# Minibinder mutations against anthranilate synthase beta subunit 2

The target is chloroplastic anthranilate synthase beta subunit 2 from Tracheophyta.

Target sequence: MATAARLLPKIQSPASPAVAEARRRRPSSLRLGVTSGPARTLKQKLVAKSAVSVVEGENAFDGVKQDTRPIIVIDNYDSFTYNLCQYMGEVGANFEVYRNDDITVEEIKKISPRGILISPGPGTPQDSGISLQTVQDLGPSTPLFGVCMGLQCIGEAFGGKVVRSPYGVVHGKGSLVHYEEKLDGTLFSGLPNPFQAGRYHSLVIEKDSFPHDALEITAWTDDGLIMAARHRKYKHIQGVQFHPESIITTEGRLMVKNFIKIIEGYEALNCLP

Starting binder: MLSKEEILEKVEQLAYTTPEEFIEKVFEVYDLVDNSPEFTEEEKEETQDRLIKLEVEVHKRHYGKN

Predicted starting complex, target first:
Amino acid sequence: MATAARLLPKIQSPASPAVAEARRRRPSSLRLGVTSGPARTLKQKLVAKSAVSVVEGENAFDGVKQDTRPIIVIDNYDSFTYNLCQYMGEVGANFEVYRNDDITVEEIKKISPRGILISPGPGTPQDSGISLQTVQDLGPSTPLFGVCMGLQCIGEAFGGKVVRSPYGVVHGKGSLVHYEEKLDGTLFSGLPNPFQAGRYHSLVIEKDSFPHDALEITAWTDDGLIMAARHRKYKHIQGVQFHPESIITTEGRLMVKNFIKIIEGYEALNCLP
Amino acid sequence: MLSKEEILEKVEQLAYTTPEEFIEKVFEVYDLVDNSPEFTEEEKEETQDRLIKLEVEVHKRHYGKN
């Protein structure tokens, strides 16, 4: 059975303890990946420490630690969220993870995150808990990166339709993705063009309903599927249909690093300390 | 070859899989639905929508509990 070859790293990722929850004092969280733990372990957040966070902790001015604000990861019940968090940890980002039905948009707003990452997940944007609402309500004022279903939430938030792909279901296939080199400040800065990307999806943003007045296409396949878009006005809202965190995607870590640069650019333009 | 009823039973059996098993098996089920002469186009769409909903249920059960 091929299932063993696809055994996903779950929340209990025993194979990656350094990424997992090696920290900390979470009581029984660690019984090692086997826990179904007591109910108390379910309320904990995934927290990754970074060198940047350590520095931020030392430079608090006037009681407000702007550099310590997290990136909020909305987990749409998907195993790829773990890998995205690993990439964020590798670049030193401070982040907190919440399932799409364990936090409200108002609670995220109170956290005042530096950025928001919306994970892949099953279903349509209507099945995404708070993910679609988060794009609608917080995207205009917060850097936001949507992955797979997260891009589809961006599409629908601004008037597009999400439909079954005309080319069928794609699971674990590489595709060459071309991106628009003339646009500055995208997730694709410094990448080869085209590049190889891993795709795992059955739904796409419909080409005929793509909301060109609000969004612009930033990447595509040779057969014309939309693979990335960003908002024309709120250029800090960007997303990709493919999976940067897949081992098939050769430049996924650079894309995550580029999201951090988008956050930093937004802060430089909108910083009012 | 499979009747509509047999195909719909395979659809509902996917509810009891893991997320990885679901993905591996769902391709065959989509093909069975798409190629069956016993499904109208409306029934194909409804069944495909059911498969999308089942995937959500399978993921929430698997990653939400343990």
């Amino acid at each position: 059975m091929a299932t063993a070859a696809r055994l996903l790293p779950k929340i209990q990722s025993p194979a990656s303890p350094a990424v997992a929850e090696a920290r900390r004092r979470r009581p029984s969280s660690l019984r090692l990946g086997v826990t179904s733990g007591p109910a108390r372990t379910l309320k904990q957040k995934l927290v990754a420490k970074s060198a940047v966070s350590v520095v931020e902790g030392e430079n608090a001015f006037d009681g407000v630690k702007q550099d310590t604000r997290p990136i909020i990861v909305i987990d749409n019940y998907d195993s790829f969220t773990y890998n995205l968090c690993q990439y964020m940890g590798e670049v030193g980002a401070n982040f907190e993870v919440y399932r799409n039905d364990d936090i409200t948009v108002e609670e995220i707003k109170k956290i005042s995150p530096r950025g928001i990452l919306i994970s892949p997940g099953p279903g349509t944007p209507q099945d995404s808990g708070i993910s679609l609402q988060t794009v609608q309500d917080l995207g205009p004022s917060t850097p936001l990166f949507g992955v797979c279903m997260g891009l589809q939430c961006i599409g629908e938030a601004f008037g597009g339709k999400v439909v079954r792909s005309p080319y069928g279901v794609v699971h674990g296939k590489g595709s060459l993705v071309h991106y628009e080199e003339k646009l500055d400040g995208t997730l694709f800065s410094g990448l080869p063009n085209p590049f190889q990307a891993g795709r795992y999806h059955s739904l796409v943003i419909e080409k005929d309903s793509f909301p060109h007045d609000a969004l612009e296409i930033t990447a595509w396949t040779d057969d014309g599927l939309i693979m990335a878009a960003r908002h024309r006005k709120y250029k800090h809202i960007q997303g990709v249909q493919f999976h940067p965190e897949s081992i098939i995607t050769t430049e996924g870590r650079l894309m995550v690093k580029n999201f951090i640069k988008i956050i930093e650019g937004y802060e430089a333009l909108n910083c009012l300390p | 070859m499979l009747s509509k009823e047999e195909i719909l039973e395979k659809v509902e059996q996917l509810a009891y899989t893991t997320p990885e098993e679901f993905i591996e098996k769902v391709f065959e089920v989509y093909d069975l639905v798409d190629n069956s002469p016993e499904f109208t186009e409306e029934e194909k769409e409804e069944t495909q929508d059911r498969l999308i909903k089942l995937e959500v249920e399978v993921h929430k059960r698997h990653y939400g509990k343990n």

All structures and binding outcomes here are computed predictions, and none has been tested experimentally.

## Helices 1 and 2

The first variant has proline in place of Phe27, a helix 2 residue that packs against the target's Val169 and His171. The expectation is that this strengthens binding, and the variant becomes the parent. Pro27 only grazes Val169, and the binder shifts. Proline is small and tends to bend helices, so the gain may come from reseating the binder.

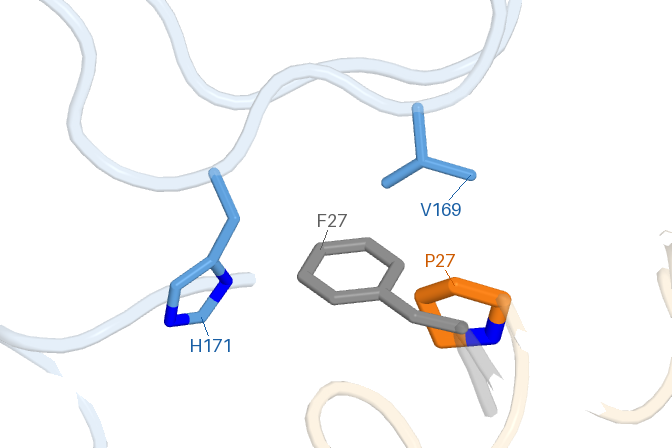
Proline in place of Phe27 near the target's Val169 and His171, with the old side chain gray, the new one orange and target residues blue. These views use one predicted model apiece and draw its polar contacts as dashes; the discussion ignores those that don't recur across predictions.

Next comes leucine in place of Tyr16, which sits in helix 1 without a steady target contact. This variant shows better predicted binding and takes over as parent. Leu16 makes no lasting contact either. Leucine favors helices and may steady the fold, but the interface offers no explanation.

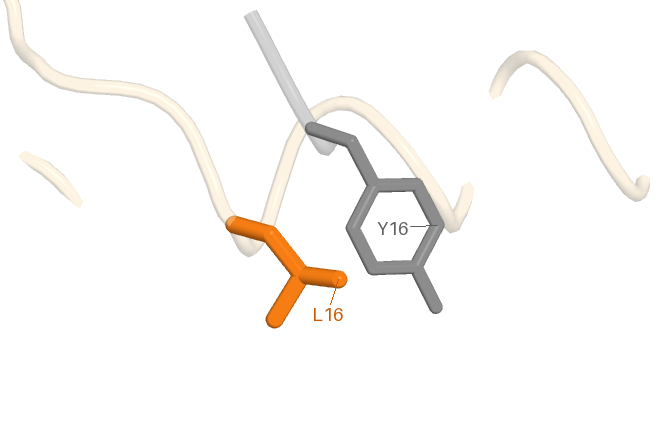
Leucine in place of Tyr16, with no target residue close enough to draw.

Asparagine in place of Lys25 alters a helix 2 position that also has no regular partner on the target. Computationally, this binder compares very unfavorably with the parent. Asn25 stays out of the interface, but the pose shifts. The target's His171 trades the binder's Ile23 for Pro27, and the target's Arg164 loses Tyr30 while gaining a salt bridge to Glu41 and a hydrogen bond to Gln48. Asparagine's poor fit in helices may outweigh those new bonds.

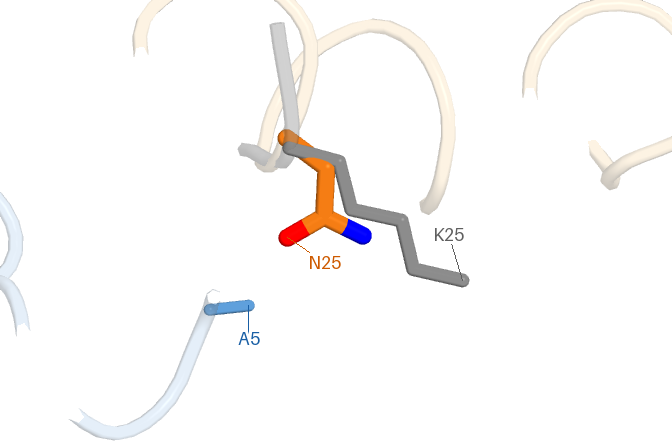
Asparagine in place of Lys25, with the target's Ala5.

## Helix 3 and its neighbors on helix 2

Tyrosine in place of Arg50 changes a helix 3 residue with no steady target contact. The predicted result is a large setback. Tyr50 packs against the target's Ile11 and Pro14, and the binder adopts a different pose. The added hydrophobic contact apparently cannot pay for the rearrangement in this parent.

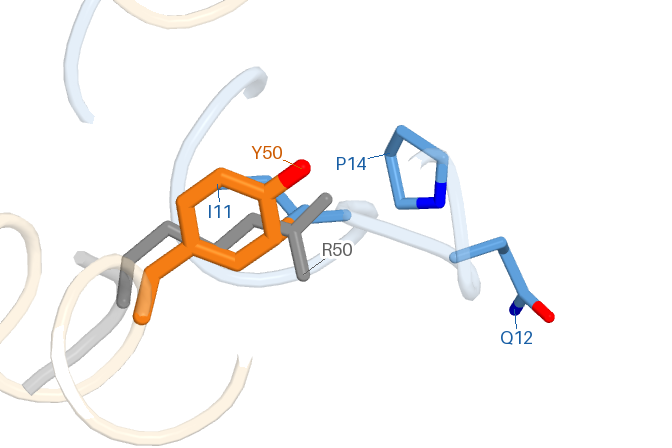
Tyrosine in place of Arg50, with the target's Ile11, Gln12 and Pro14.

One variant combines isoleucine in place of Pro27, leucine in place of Ile52, threonine in place of Lys53 and tyrosine in place of Lys60. In the parent, Pro27 touches the target's Val169 and Ile52 its Gly123. Lys53 pairs with the target's Asp127, while Lys60 lies against its Tyr77 and pairs with its Asp101. The set is expected to weaken binding greatly. No reliable pose emerges. Removing both salt bridges is a plausible cause, though no single mutation can be blamed.

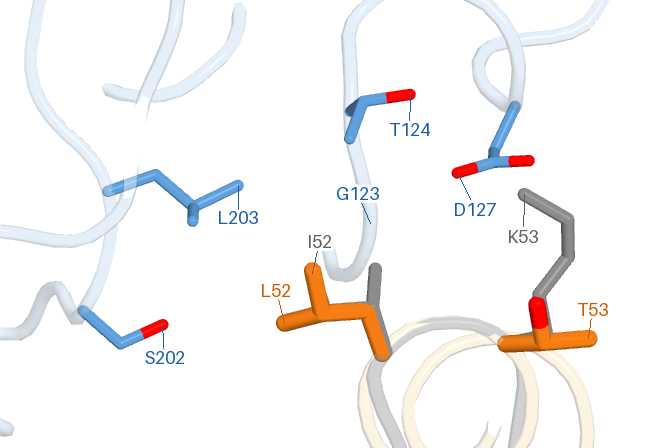
Leucine in place of Ile52 and threonine in place of Lys53, with the target's Gly123, Thr124, Asp127, Ser202 and Leu203.

Methionine in place of Tyr30 removes a helix 2 ring that rests against the target's Arg164. The variant shows poorer predicted binding. Met30 finds no steady partner, and the binder docks differently. The flexible chain probably fails to replace the packing that the ring supplied.

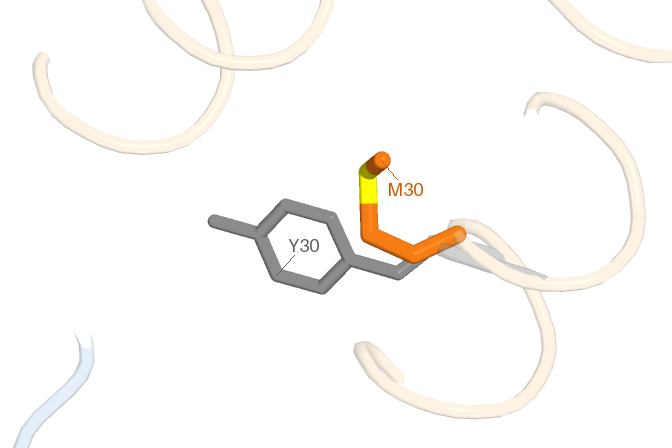
Methionine in place of Tyr30, with no target residue close enough to draw.

Glutamate in place of Asp31 lengthens a helix 2 side chain that has no persistent target contact. In the model, this binder fares much worse than the parent. Glu31 reaches the target's Val169, and in the shifted pose Pro27 meets its His171 and Gln48 hydrogen-bonds to its Arg164. However, Ile23 leaves His171, Tyr30 leaves Arg164, and Lys53 loses its salt bridge to the target's Asp127. Those losses likely outweigh the gains.

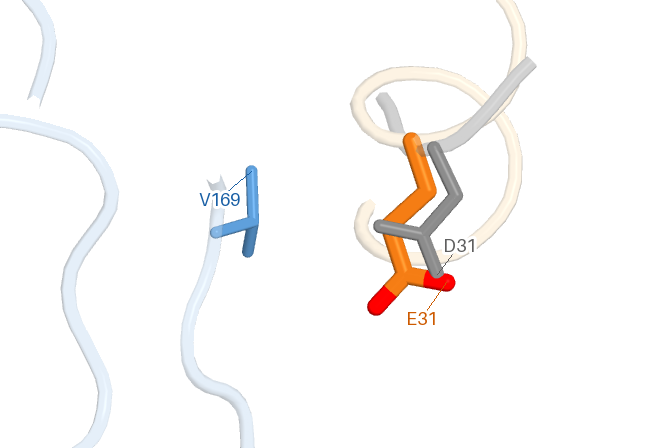
Glutamate in place of Asp31, with the target's Val169.

Leucine in place of Glu20 removes a charge from helix 2, again at a position without a steady partner. The prediction amounts to a setback. Leu20 gains no lasting contact and the pose shifts, leaving the cause unclear.

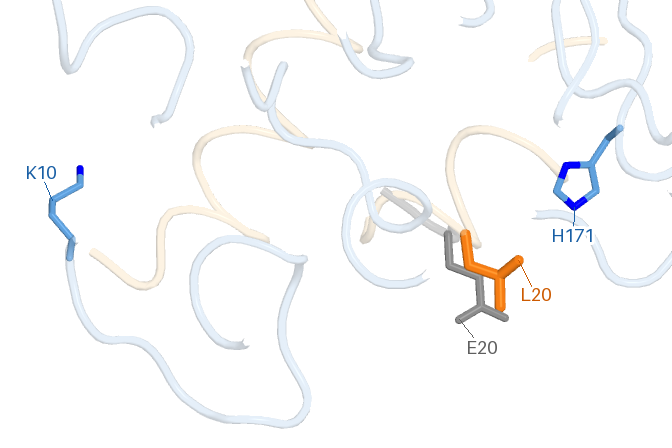
Leucine in place of Glu20, with the target's Lys10 and His171.

## The face toward the target's Gly123, Tyr77 and His171

Valine in place of Ile52 shortens the helix 3 side chain lying against the target's Gly123. This is expected to weaken binding. Val52 still touches Gly123, but the binder shifts. Glycine leaves its backbone exposed, and the larger isoleucine probably covers it better.

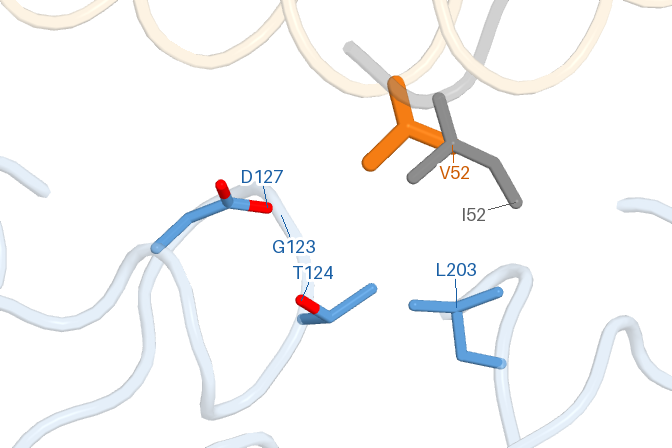
Valine in place of Ile52, with the target's Gly123, Thr124, Asp127 and Leu203.

Leucine in place of Tyr63 changes a residue late in helix 3 that packs against the target's Tyr77 and Ser79 and makes a backbone hydrogen bond to its Arg99. The variant shows poorer computed binding. Leu63 keeps Tyr77 and the hydrogen bond but exchanges Ser79 for Asp78 as the pose shifts. A broad ring with a hydroxyl may suit this partly polar patch better.

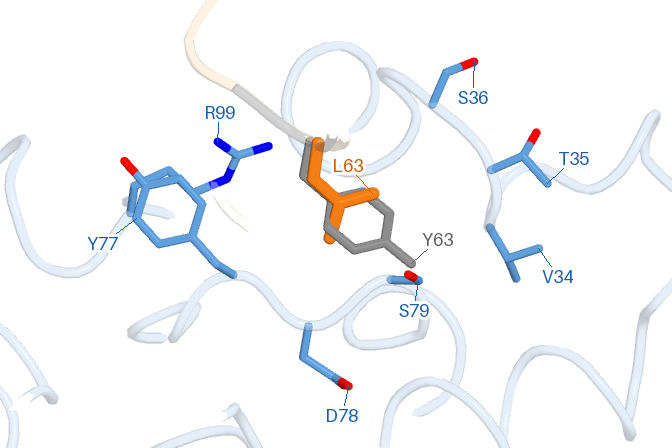
Leucine in place of Tyr63, with target residues including Tyr77, Asp78, Ser79 and Arg99.

Tyrosine in place of Ile23 enlarges a helix 2 residue that touches the target's Val169 and His171. Computationally, this binder performs comparably to the parent, which is retained. Tyr23 keeps only His171 in a shifted pose. Aromatic packing against the histidine may offset the loss of Val169.

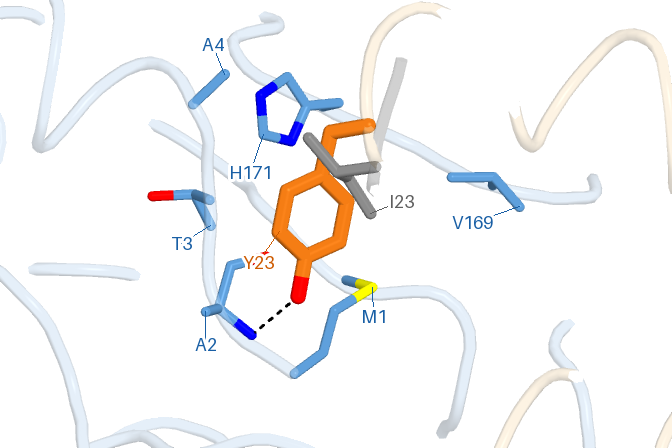
Tyrosine in place of Ile23, with target residues including Val169 and His171.

## The polar contacts of helices 2 and 3 and the tail

Leucine in place of Lys53 changes the binder's salt-bridge partner for the target's Asp127. The predicted outcome is a large setback. The binder no longer settles into a dependable pose. Neither leucine here nor threonine earlier can pair with aspartate, which suggests that the positive charge helps anchor helix 3.

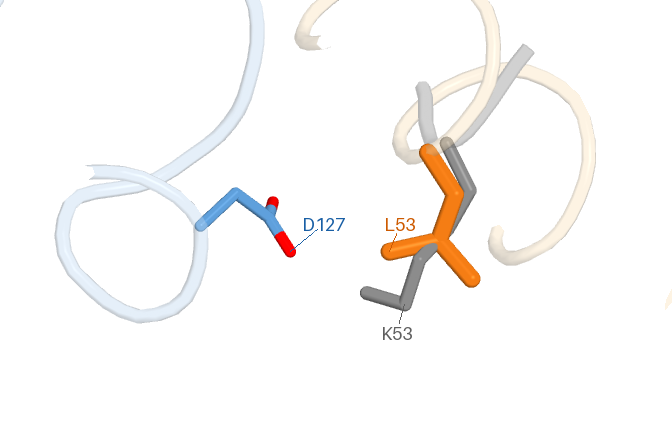
Leucine in place of Lys53, with the target's Asp127.

Another variant carries leucine in place of Ile52, methionine in place of His59, proline in place of Lys60 and arginine in place of Tyr63. The original residues contact the target at Gly123 (Ile52), Pro122 and the Tyr77 backbone (His59), Tyr77 and Asp101 (Lys60), and Tyr77, Ser79 and Arg99 (Tyr63). The combination is expected to weaken binding sharply. Its placement is too uncertain to assign contacts. Proline may disrupt helix 3, and the His59 hydrogen bond and Lys60 charge are removed too, so the causes cannot be separated.

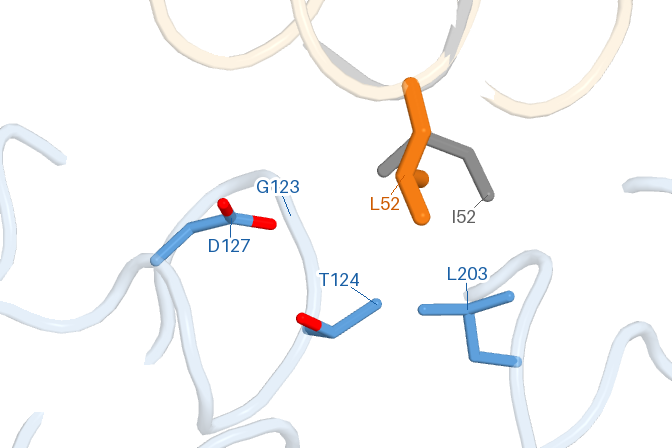
Leucine in place of Ile52, with the target's Gly123, Thr124, Asp127 and Leu203.

Lysine in place of Asn66 alters the binder's tail, which just brushes the target's Arg99. The variant shows much poorer predicted binding. Lys66 holds no steady contact, and the pose shifts. Repulsion from the arginine is possible, but such a faint original contact hardly explains the size of the drop.

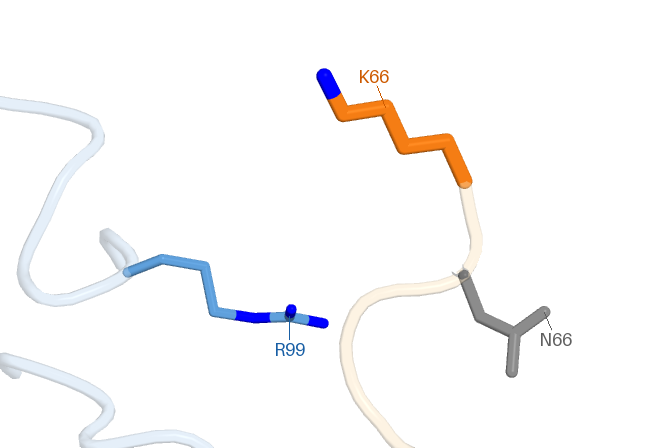
Lysine in place of Asn66, with the target's Arg99.

The next variant has phenylalanine in place of Asp34, valine in place of Ile52, leucine in place of Glu55 and glutamate in place of Lys60. In the parent, Asp34 and Lys60 form salt bridges with the target's Arg164 and Asp101. Ile52, Glu55 and Lys60 pack against its Gly123, Pro122 and Tyr77, respectively. Computationally, this binder falls far behind the parent. It has no trustworthy pose. Val52 is already unfavorable alone, and breaking the charge pairs probably adds to the damage.

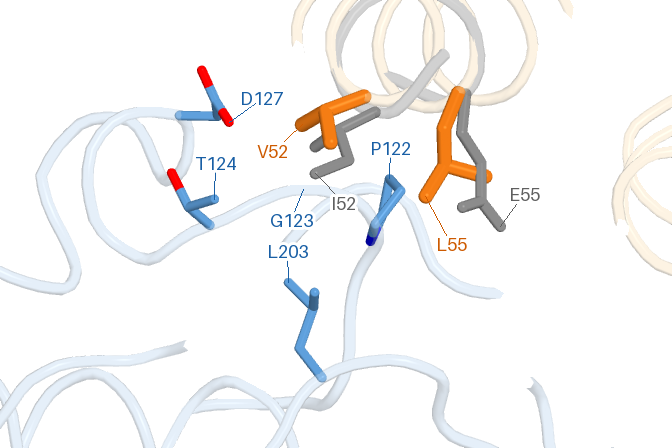
Valine in place of Ile52 and leucine in place of Glu55, with the target's Pro122, Gly123, Thr124, Asp127 and Leu203.

Tyrosine in place of Gln48 puts a ring where helix 3 meets the target's Arg164. The modelled result is a setback. Tyr48 still packs against Arg164, but the binder's Tyr30 loses that contact, while Ile23 picks up the target's Arg6 in the shifted pose. The two tyrosines may compete for the same arginine.

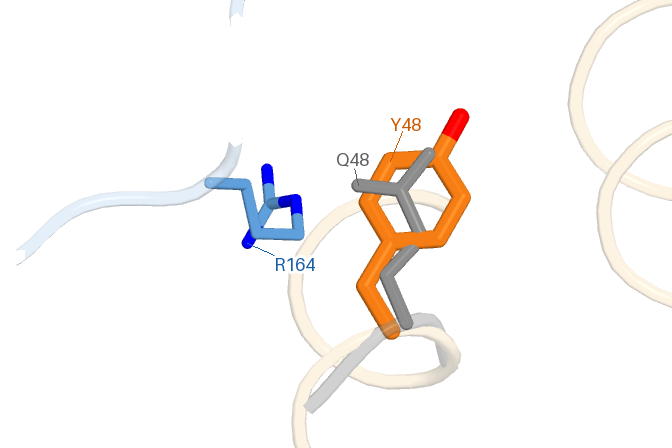
Tyrosine in place of Gln48, with the target's Arg164.

Glutamate in place of Lys60, now on its own, reverses the charge that lies against the target's Tyr77 and pairs with its Asp101. This is expected to weaken binding greatly. No convincing pose remains. An attraction to Asp101 likely becomes a repulsion, and the result fits the poor showing of every variant that loses this lysine.

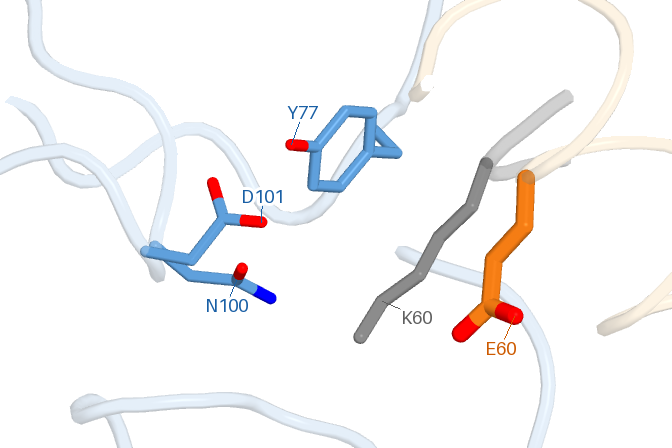
Glutamate in place of Lys60, with the target's Tyr77, Asn100 and Asp101.

A further variant combines isoleucine in place of Tyr30, histidine in place of Gln48, tyrosine in place of Arg50 and glutamine in place of Arg61. Tyr30 and Gln48 both touch the target's Arg164, while neither binder arginine has a steady partner. The variant shows better predicted binding and becomes the parent.

In its new pose, Ile30 packs against the target's Val169 and Tyr50 against its Ile11, while Gln61 makes no steady contact. His48 nestles among the target's Arg164, Ser202 and Leu203 and hydrogen-bonds to Ser202. A compact polar ring may fit there, especially with the bulk of Tyr30 gone, but no mutation can take sole credit. Tyr50 is strongly unfavorable alone, so its effect may depend on the accompanying changes.

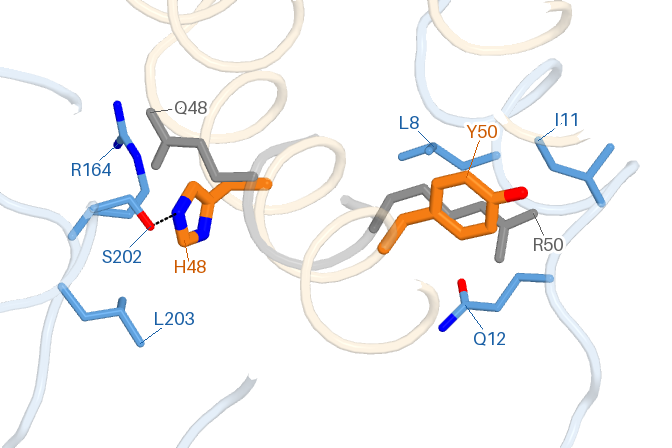
Histidine in place of Gln48 and tyrosine in place of Arg50, with the target's Leu8, Ile11, Gln12, Arg164, Ser202 and Leu203.

## The whole interface

That last variant is the best overall, with a confidently modelled interface and far better predicted binding than the start. It carries forward Leu16, Pro27, Ile30, His48, Tyr50 and Gln61.

Final binder: MLSKEEILEKVEQLALTTPEEFIEKVPEVIDLVDNSPEFTEEEKEETHDYLIKLEVEVHKQHYGKN

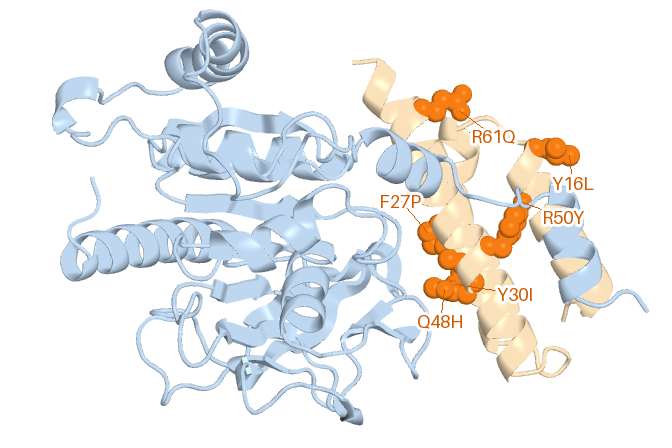
The final complex, with the target pale blue, the binder pale orange and side chains that differ from the start as orange spheres.

The predictions favor a binder whose helix 3 lies along the target's loops around Tyr77 and Gly123. Positive side chains at binder positions 53 and 60 have the clearest support. Lys53 pairs with the target's Asp127, while Lys60 retains its packing against Tyr77 in the final pose, though not its Asp101 salt bridge. Isoleucine is preferred to valine at position 52, and tyrosine to leucine at 63. The binder's Glu55, Val56 and His59 cover the target's Pro122, with His59 also hydrogen-bonding to the Tyr77 backbone, although none is tested alone.

Around the target's Arg164, the favored design offers acidic Asp34, Glu41 and Glu45, plus a small hydrogen-bonding ring at position 48. Compact nonpolar Pro27 and Ile30 meet the target's His171 and Val169, and position 23 accepts isoleucine or tyrosine. The binder's Glu5, Leu8 and Tyr50 reach the target's N-terminal segment.

The predictions argue against removing or reversing the charges at binder positions 53 and 60, placing lysine in the tail near the target's Arg99, or introducing tyrosine alone at 48 or 50. Positions without steady contacts, such as 20, 25 and 31, also call for caution, because a mutation there can move the whole binder and weaken predicted binding.